User: A glutamate on one of the target's helices, reached by both antibody chains, marks this site. The target is a bacterial DUF2442 domain-containing protein, and the binder is an antibody Fv.

Target sequence: MYWDVKVVRPQPDYTLYVELENGQKGLFDMKPYLDHGIFRELRDTAYFARVDILFGAVTWPNGQDVAPETLLAELKQPA

Starting design: VH: EVQLLESGGGLVQPGGSLRLSCAASGFTFSDYYMAWVRQAPGKGLEWVSLLSRKGDVAYYADSVKGRFTISRDNSKNTLFLQMNRLRVEDTAVYFCVRRLHLLSGTLELWGRGTLVTVSS VL: DIQMTQSPSTLSASVGDRVTMTCRASQTILKSLAWYQQKPGKAPKLLIYQASNLESGIPSRFSGSGSGTEFTLTISSLQPDDVATYYCQQALGPRTFGLGTKVEIK

Computed backbone of the complex, before any changes:
Amino acid sequence: MYWDVKVVRPQPDYTLYVELENGQKGLFDMKPYLDHGIFRELRDTAYFARVDILFGAVTWPNGQDVAPETLLAELKQPA
Amino acid sequence: EVQLLESGGGLVQPGGSLRLSCAASGFTFSDYYMAWVRQAPGKGLEWVSLLSRKGDVAYYADSVKGRFTISRDNSKNTLFLQMNRLRVEDTAVYFCVRRLHLLSGTLELWGRGTLVTVSS
Amino acid sequence: DIQMTQSPSTLSASVGDRVTMTCRASQTILKSLAWYQQKPGKAPKLLIYQASNLESGIPSRFSGSGSGTEFTLTISSLQPDDVATYYCQQALGPRTFGLGTKVEIK
Repeated sequence: MYWDVKVVRPQPDYTLYVELENGQKGLFDMKPYLDHGIFRELRDTAYFARVDILFGAVTWPNGQDVAPETLLAELKQPA
Repeated sequence: EVQLLESGGGLVQPGGSLRLSCAASGFTFSDYYMAWVRQAPGKGLEWVSLLSRKGDVAYYADSVKGRFTISRDNSKNTLFLQMNRLRVEDTAVYFCVRRLHLLSGTLELWGRGTLVTVSS
Repeated sequence: DIQMTQSPSTLSASVGDRVTMTCRASQTILKSLAWYQQKPGKAPKLLIYQASNLESGIPSRFSGSGSGTEFTLTISSLQPDDVATYYCQQALGPRTFGLGTKVEIK
């Protein structure tokens, strides 16, 4: 998909660096989600670091995900 | 109580246009990604479109891209689907759907649907 | 594209039976799978999300399991109210539904 995730890298303080196939780049802050349901597992920084890409989406091994359209809508440009 | 109520379906000729509306109530509409899913008579489910909370980012299935436009008015708690250049294969019940809160692509709450029939 | 294959296409059982239906993804989707129930003339209803989490208000006789490419929905004791078509959905990437399993009472 045109805005599929191309690159994801874990950053300090539960932040993700993301590049989309459409050329957009930015940071996505996971902290607002860490108290919600299955995302509580991401508080473990070793687990947070296991972020990967599957079918253009940001994923973690136990099924947490961030859809590319969510990232497209909500990425913040790097300062 | 939490509700989604679709309207605007009907009979239209191929090449025509329709605008579907979905009235939301009982929840903070502006906090949710919203979607349209359709079901042709006697067939399975097909997702159509997804729209961000602010309405500034939209995603479309390849079969409708360029012909359908999803939008929302958060002040009126309403989701829309503008359908142009309709084809017979667009005939379906169209469901307004609320995506599960947070980041999942799971479709949590479904409306009753509105029937669109495209026939000459 | 990920293909979602459901089996069986139709399942007939008696009230009280344990019934199981399967959903297979053409590639791993981890646990990003949802199950929906659709009764005739009604909208679909979410039953299970993330393969095994029961949605609020759904009877405990429903359960889901699996990860990767193979997933199951189980009804521990079939009730007349469970007559419906059941759809799985992959919730990652291009969102795709299975073709459904229709559950009937003998």

How should I read the variants?

Advisor: Structures and outcomes alike are computer predictions, with no binding measurements behind them. HC and LC mark the antibody's heavy and light chains, each numbered sequentially. Every variant is compared with the parent, the best design so far.

User: What does HC p.Tyr33Gln do?

Advisor: It ranks worse. In CDR-H1, HC Tyr33 rests against target Thr70 and hydrogen-bonds to Glu74. With glutamine, the prediction offers no reliable arrangement, so new contacts cannot be read. The parent stays.

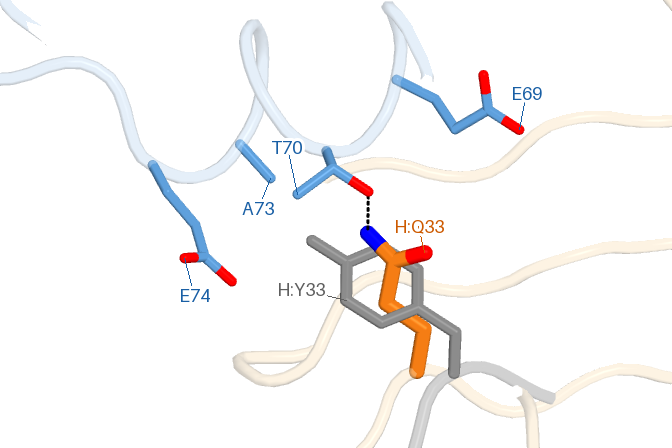
HC p.Tyr33Gln near target Glu69, Thr70 and Glu74, with the old side chain gray, the new one orange and target residues blue. In every panel, a dashed line is a polar contact in that particular model; the description keeps to bonds found in a majority of the models.

User: And HC p.Tyr59Phe, in CDR-H2?

Advisor: The modelled interface improves, making this the parent. Tyrosine lies against target Trp3; phenylalanine keeps that contact and adds Glu69 and Leu72. Elsewhere, HC Leu102 leaves target His36 and HC Leu103 leaves target Met30. A ring without a hydroxyl may settle more easily on this largely nonpolar patch.

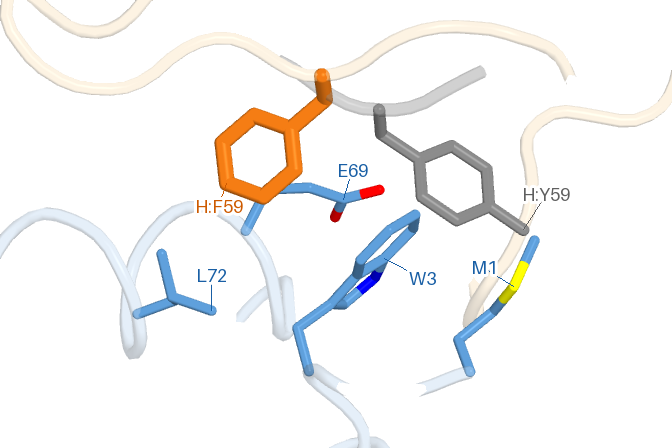
HC p.Tyr59Phe beside target Trp3, Glu69 and Leu72.

User: What about HC p.Tyr33Asn together with HC p.Ser104Ile?

Advisor: The pair is favored by the calculation and carried forward. HC Asn33 gives up tyrosine's contacts with target Ala73 and Glu74, instead touching Glu69 and hydrogen-bonding to Thr70. In CDR-H3, serine only grazes target Asp65 and Ala67, whereas isoleucine brings a hydrocarbon surface to Phe39. HC Ser52 and Val57 gain target Glu69, and HC Phe59 gains target Tyr2, while HC Arg99 and LC Ser32 lose hydrogen bonds. Neither edit can be credited alone.

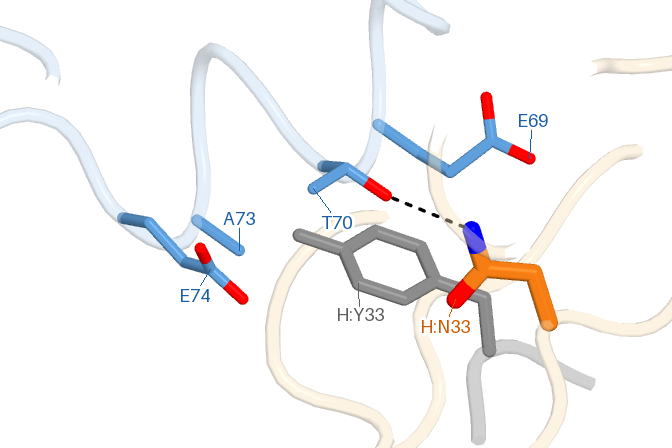
HC p.Tyr33Asn with target Glu69, Thr70, Ala73 and Glu74.

User: How does HC p.Asp56Leu with HC p.Leu103Val fare?

Advisor: It ranks worse and is dropped. HC Asp56, in CDR-H2, skims target Ala73, and leucine finds no lasting partner. HC Leu103, in CDR-H3, nestles among target Met30, Tyr33, Phe39, Val66 and Thr70. The shorter valine keeps the main-chain hydrogen bond to target Ala67 but misses Met30 and Thr70. Poorer filling may contribute, though this variant cannot separate the edits.

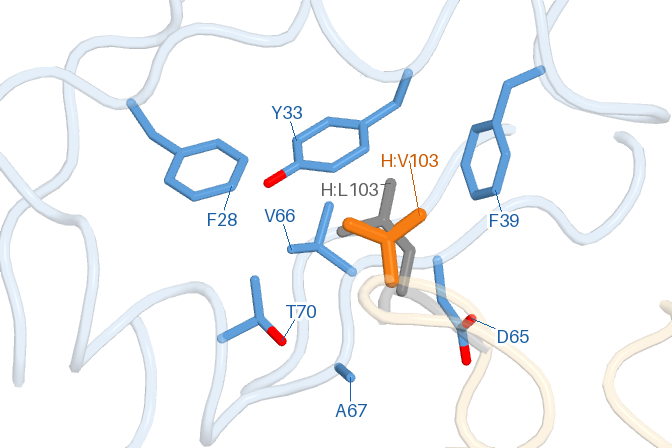
HC p.Leu103Val among target Tyr33, Phe39, Val66 and Thr70.

User: What happens with LC p.Ile29Trp?

Advisor: The ranking is essentially unchanged, so the parent stays. This CDR-L1 isoleucine brushes target Leu54 and Phe55, while tryptophan packs against Phe55. LC Ser32 gains a hydrogen bond to target Asp65, but LC Arg95 leaves target Pro68. The gains and losses may cancel.

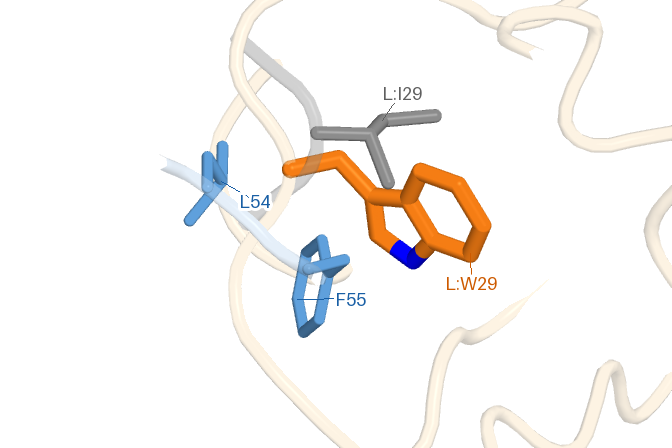
LC p.Ile29Trp next to target Leu54 and Phe55.

User: And HC p.Leu103Ile?

Advisor: The calculation disfavors it. Isoleucine retains most of leucine's partners and the backbone bond, trading target Thr70 for Phe28, while HC His101 loses target Phe39. Since the side chains are equal in size, shape probably matters: isoleucine branches closer to the backbone.

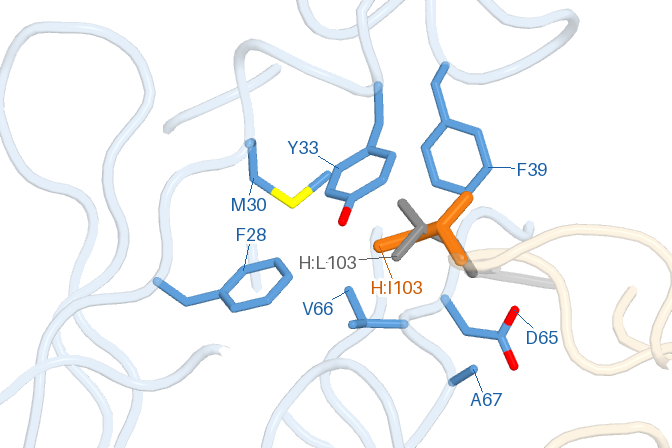
HC p.Leu103Ile among target Phe28, Met30, Tyr33 and Phe39.

User: What does HC p.Leu103Pro give?

Advisor: The modelled interface deteriorates. Proline keeps target Tyr33, Phe39, Val66 and the bond to Ala67, but loses Met30 and Thr70. HC His101 also parts from target His36 and Phe39, and HC Val57 from target Glu69. The compact ring probably underfills the pocket and may constrain the loop.

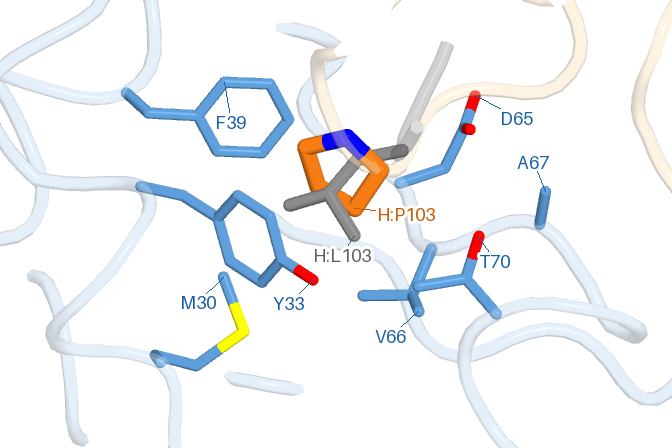
HC p.Leu103Pro with target Met30, Tyr33, Phe39 and Val66.

User: What about HC p.Ser52Asn, in CDR-H2?

Advisor: This variant ranks worse. Serine touches target Glu69, and asparagine adds Ala73. The amide finds no hydrogen bond to the target, which may be costly, but the contacts give no clear explanation.

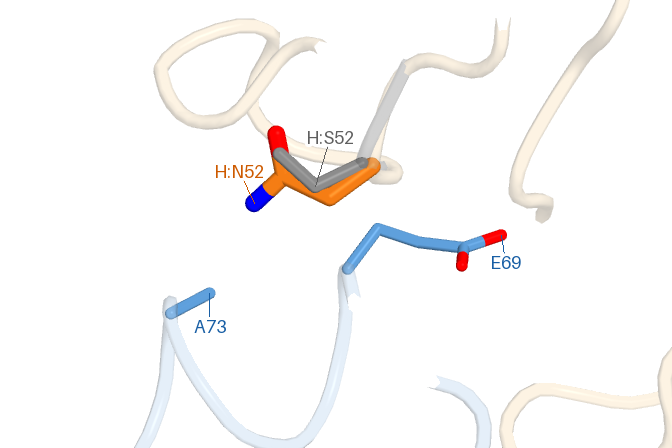
HC p.Ser52Asn beside target Glu69 and Ala73.

User: And the reversal, HC p.Phe59Tyr?

Advisor: It is disfavored, so phenylalanine stays. Both rings contact target Tyr2, Trp3, Pro68, Glu69 and Leu72, and tyrosine even hydrogen-bonds to the Pro68 backbone. That bond may not repay the cost of stripping water from the hydroxyl. Phenylalanine comes out ahead in both backgrounds.

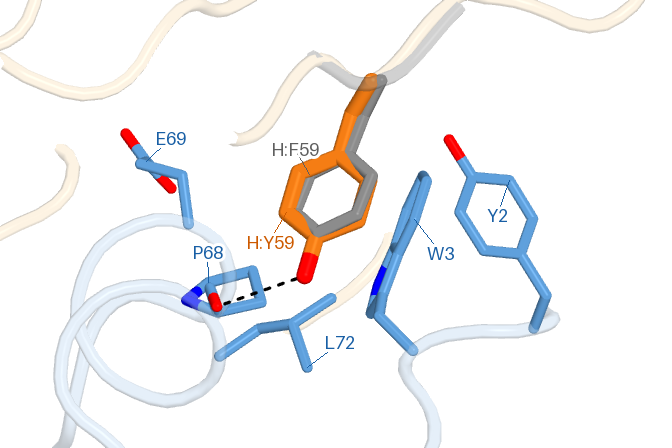
HC p.Phe59Tyr against target Tyr2, Trp3, Pro68 and Leu72.

User: How does LC p.Gln50Tyr do?

Advisor: It ranks far worse. This CDR-L2 position touches target Ile38 with either residue, and both the tyrosine and LC Ser32 gain hydrogen bonds to target Asp65. Meanwhile, HC Ser52 loses target Glu69 and LC Arg95 loses target Pro68. The bulky ring may shift the antibody, though these changes hardly explain so large a drop.

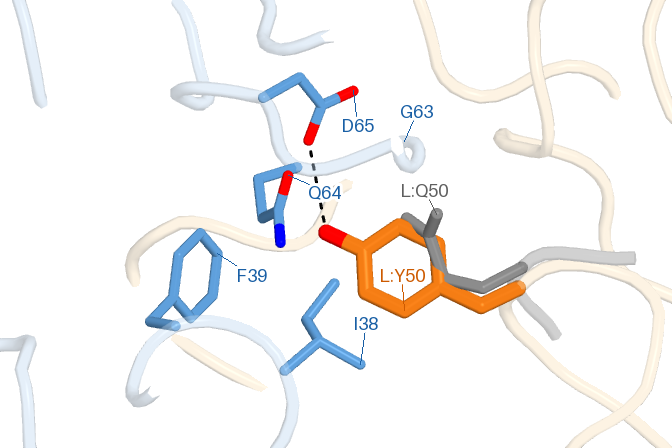
LC p.Gln50Tyr near target Ile38 and Asp65.

User: What does HC p.Ser52Tyr do?

Advisor: The calculation favors it, and it becomes the parent. Where serine meets only target Glu69, tyrosine lies along the helix across Glu69, Thr70, Ala73 and Glu74, hydrogen-bonding to Glu74. HC Arg53 loses its salt bridge to that glutamate. The ring's coverage and long reach, which asparagine lacks, seem to outweigh the loss.

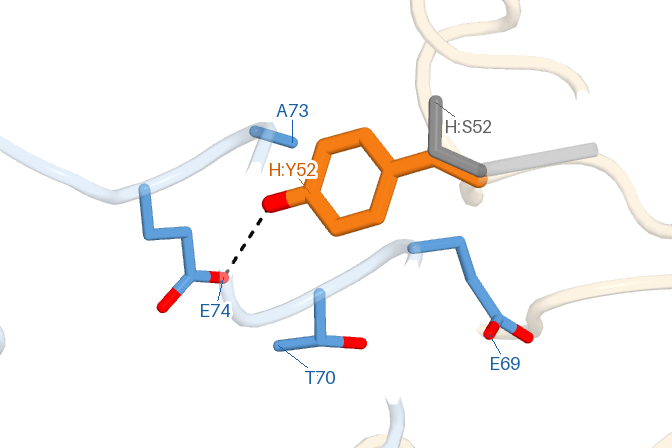
HC p.Ser52Tyr along target Glu69, Thr70, Ala73 and Glu74.

User: And HC p.Leu103Val on its own?

Advisor: The modelled interface deteriorates. In this parent, leucine also reaches target Phe28. Valine holds Tyr33, Phe39 and the backbone bond to Ala67, but loses Phe28, Met30, Val66 and Thr70. LC Gln50 gains a hydrogen bond to the target Gly63 backbone, yet valine appears too short for the pocket.

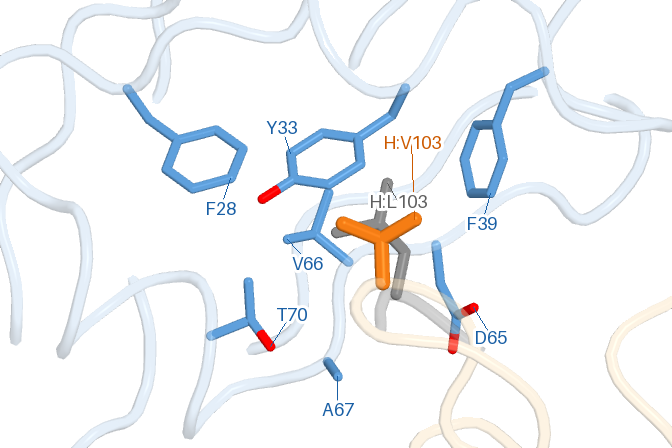
HC p.Leu103Val among target Phe28, Tyr33, Phe39 and Val66.

User: What about HC p.Leu50Ile with LC p.Ser32Asn?

Advisor: The pair ranks about level with the parent and is not kept. In CDR-H2, isoleucine touches target Glu69 just as leucine does. In CDR-L1, asparagine stays on the fringe of target Gly63 and Asp65, like serine. Similar chemistry and unchanged contacts fit that result.

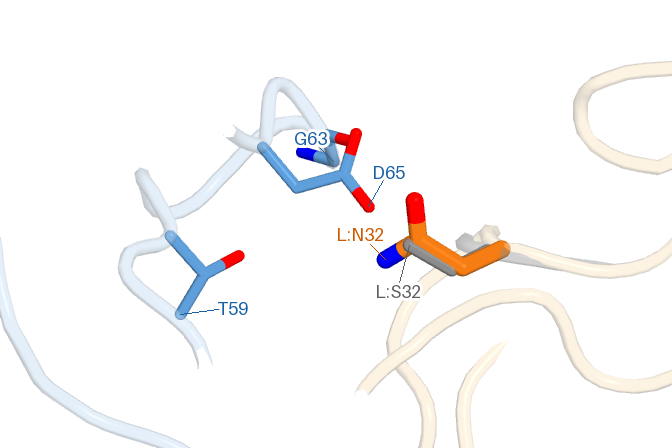
LC p.Ser32Asn near target Gly63 and Asp65.

User: How does HC p.Tyr52Asp fare?

Advisor: It ranks worse. Aspartate keeps target Glu69 and Ala73 but loses Thr70 and Glu74, including the hydrogen bond, although HC Arg53 regains its salt bridge. It covers less of the helix, and its negative charge is probably unwelcome near the glutamates.

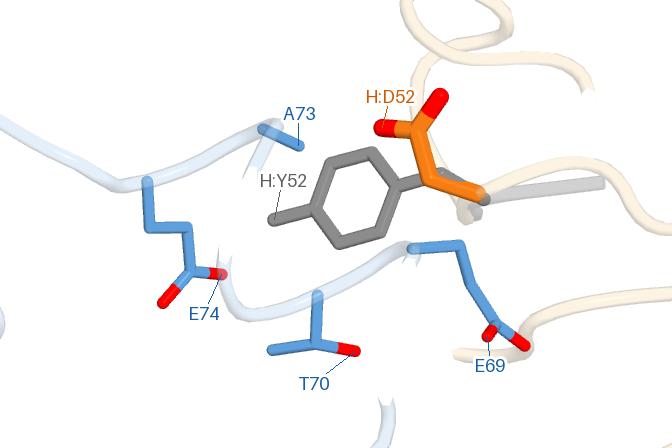
HC p.Tyr52Asp facing target Glu69, Thr70, Ala73 and Glu74.

User: And LC p.Ser32Arg with LC p.Leu92Phe?

Advisor: The combination is disfavored by the calculation. Arginine turns serine's marginal contact into a salt bridge with target Asp65 and a hydrogen bond to the Gly63 backbone. In CDR-L3, phenylalanine keeps target Leu54 but exchanges leucine's Thr59 and Asp65 contacts for Phe55 and Ala57. Either edit, or both, could be responsible.

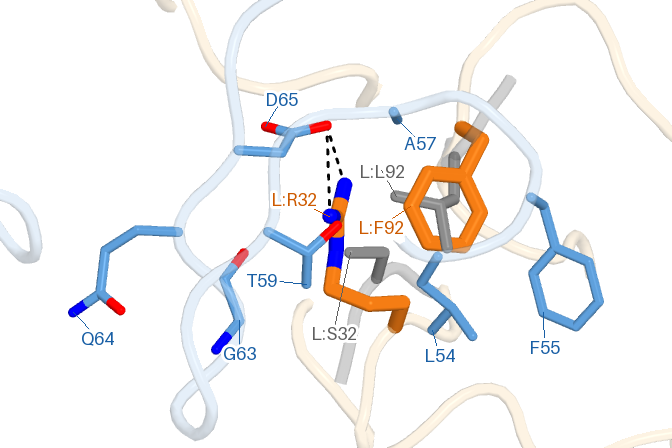
LC p.Ser32Arg and LC p.Leu92Phe with target Leu54, Phe55, Gly63 and Asp65.

User: What happens with HC p.Leu103Ser?

Advisor: It ranks worse than the parent. Serine gives up leucine's pocket contacts and merely brushes target Asp65 and Ala67. HC Leu102 takes over target Phe39 and the backbone bond to Ala67, losing its bond to Thr70, while HC Ile104 trades target Phe39 for a backbone bond to Asp65. The loop seems to rearrange around a residue too small and polar to anchor it.

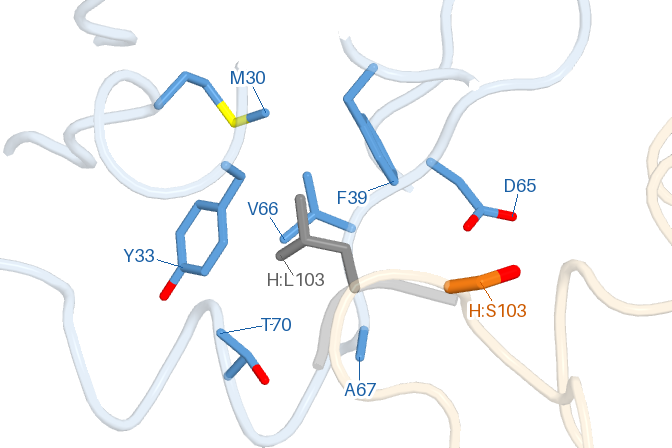
HC p.Leu103Ser near target Phe39, Asp65 and Ala67.

User: Which design comes out best overall?

Advisor: The one carrying HC p.Tyr33Asn, p.Ser52Tyr, p.Tyr59Phe and p.Ser104Ile, with LC unchanged. It ranks far better than the start, and its interface is predicted with confidence.

Final design: VH: EVQLLESGGGLVQPGGSLRLSCAASGFTFSDYNMAWVRQAPGKGLEWVSLLYRKGDVAFYADSVKGRFTISRDNSKNTLFLQMNRLRVEDTAVYFCVRRLHLLIGTLELWGRGTLVTVSS VL: DIQMTQSPSTLSASVGDRVTMTCRASQTILKSLAWYQQKPGKAPKLLIYQASNLESGIPSRFSGSGSGTEFTLTISSLQPDDVATYYCQQALGPRTFGLGTKVEIK

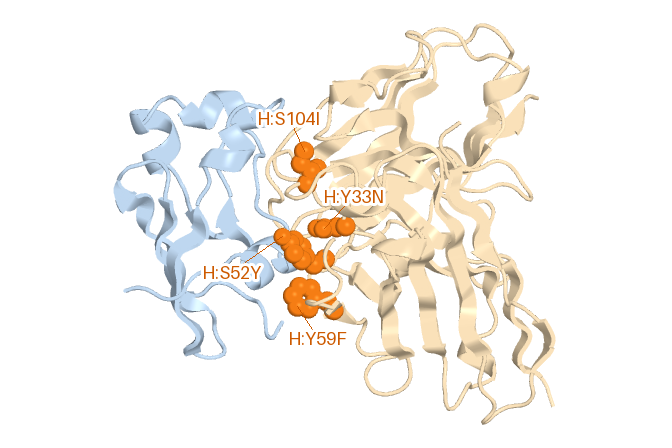
The final complex, with the target pale blue, the binder pale orange and side chains that differ from the start as orange spheres.

User: So what does this target want from a binder?

Advisor: The predictions favor leucine at HC 103, filling the pocket of target Phe28, Met30, Tyr33, Phe39 and Val66 while its backbone bonds to Ala67. Shorter, polar or differently branched replacements rank worse.

Along the target helix from Glu69 to Glu74, they favor a long aromatic hydrogen-bond donor, tyrosine, at HC 52. HC Asn33 and Arg99 supply polar partners for target Glu69, though Asn33 is supported only jointly with HC Ile104 on target Phe39. Beside target Trp3 and Leu72, HC 59 is best as a nonpolar ring.

On LC, the calculation gives no reason to change Leu92 against target Leu54 or Gln50 against target Ile38. It argues against tyrosine at LC 50, glutamine at HC 33, and asparagine or aspartate at HC 52. Extra hydrogen bonds or salt bridges do not guarantee a better rank; here the predictions mostly favor side chains whose shape fits the surface.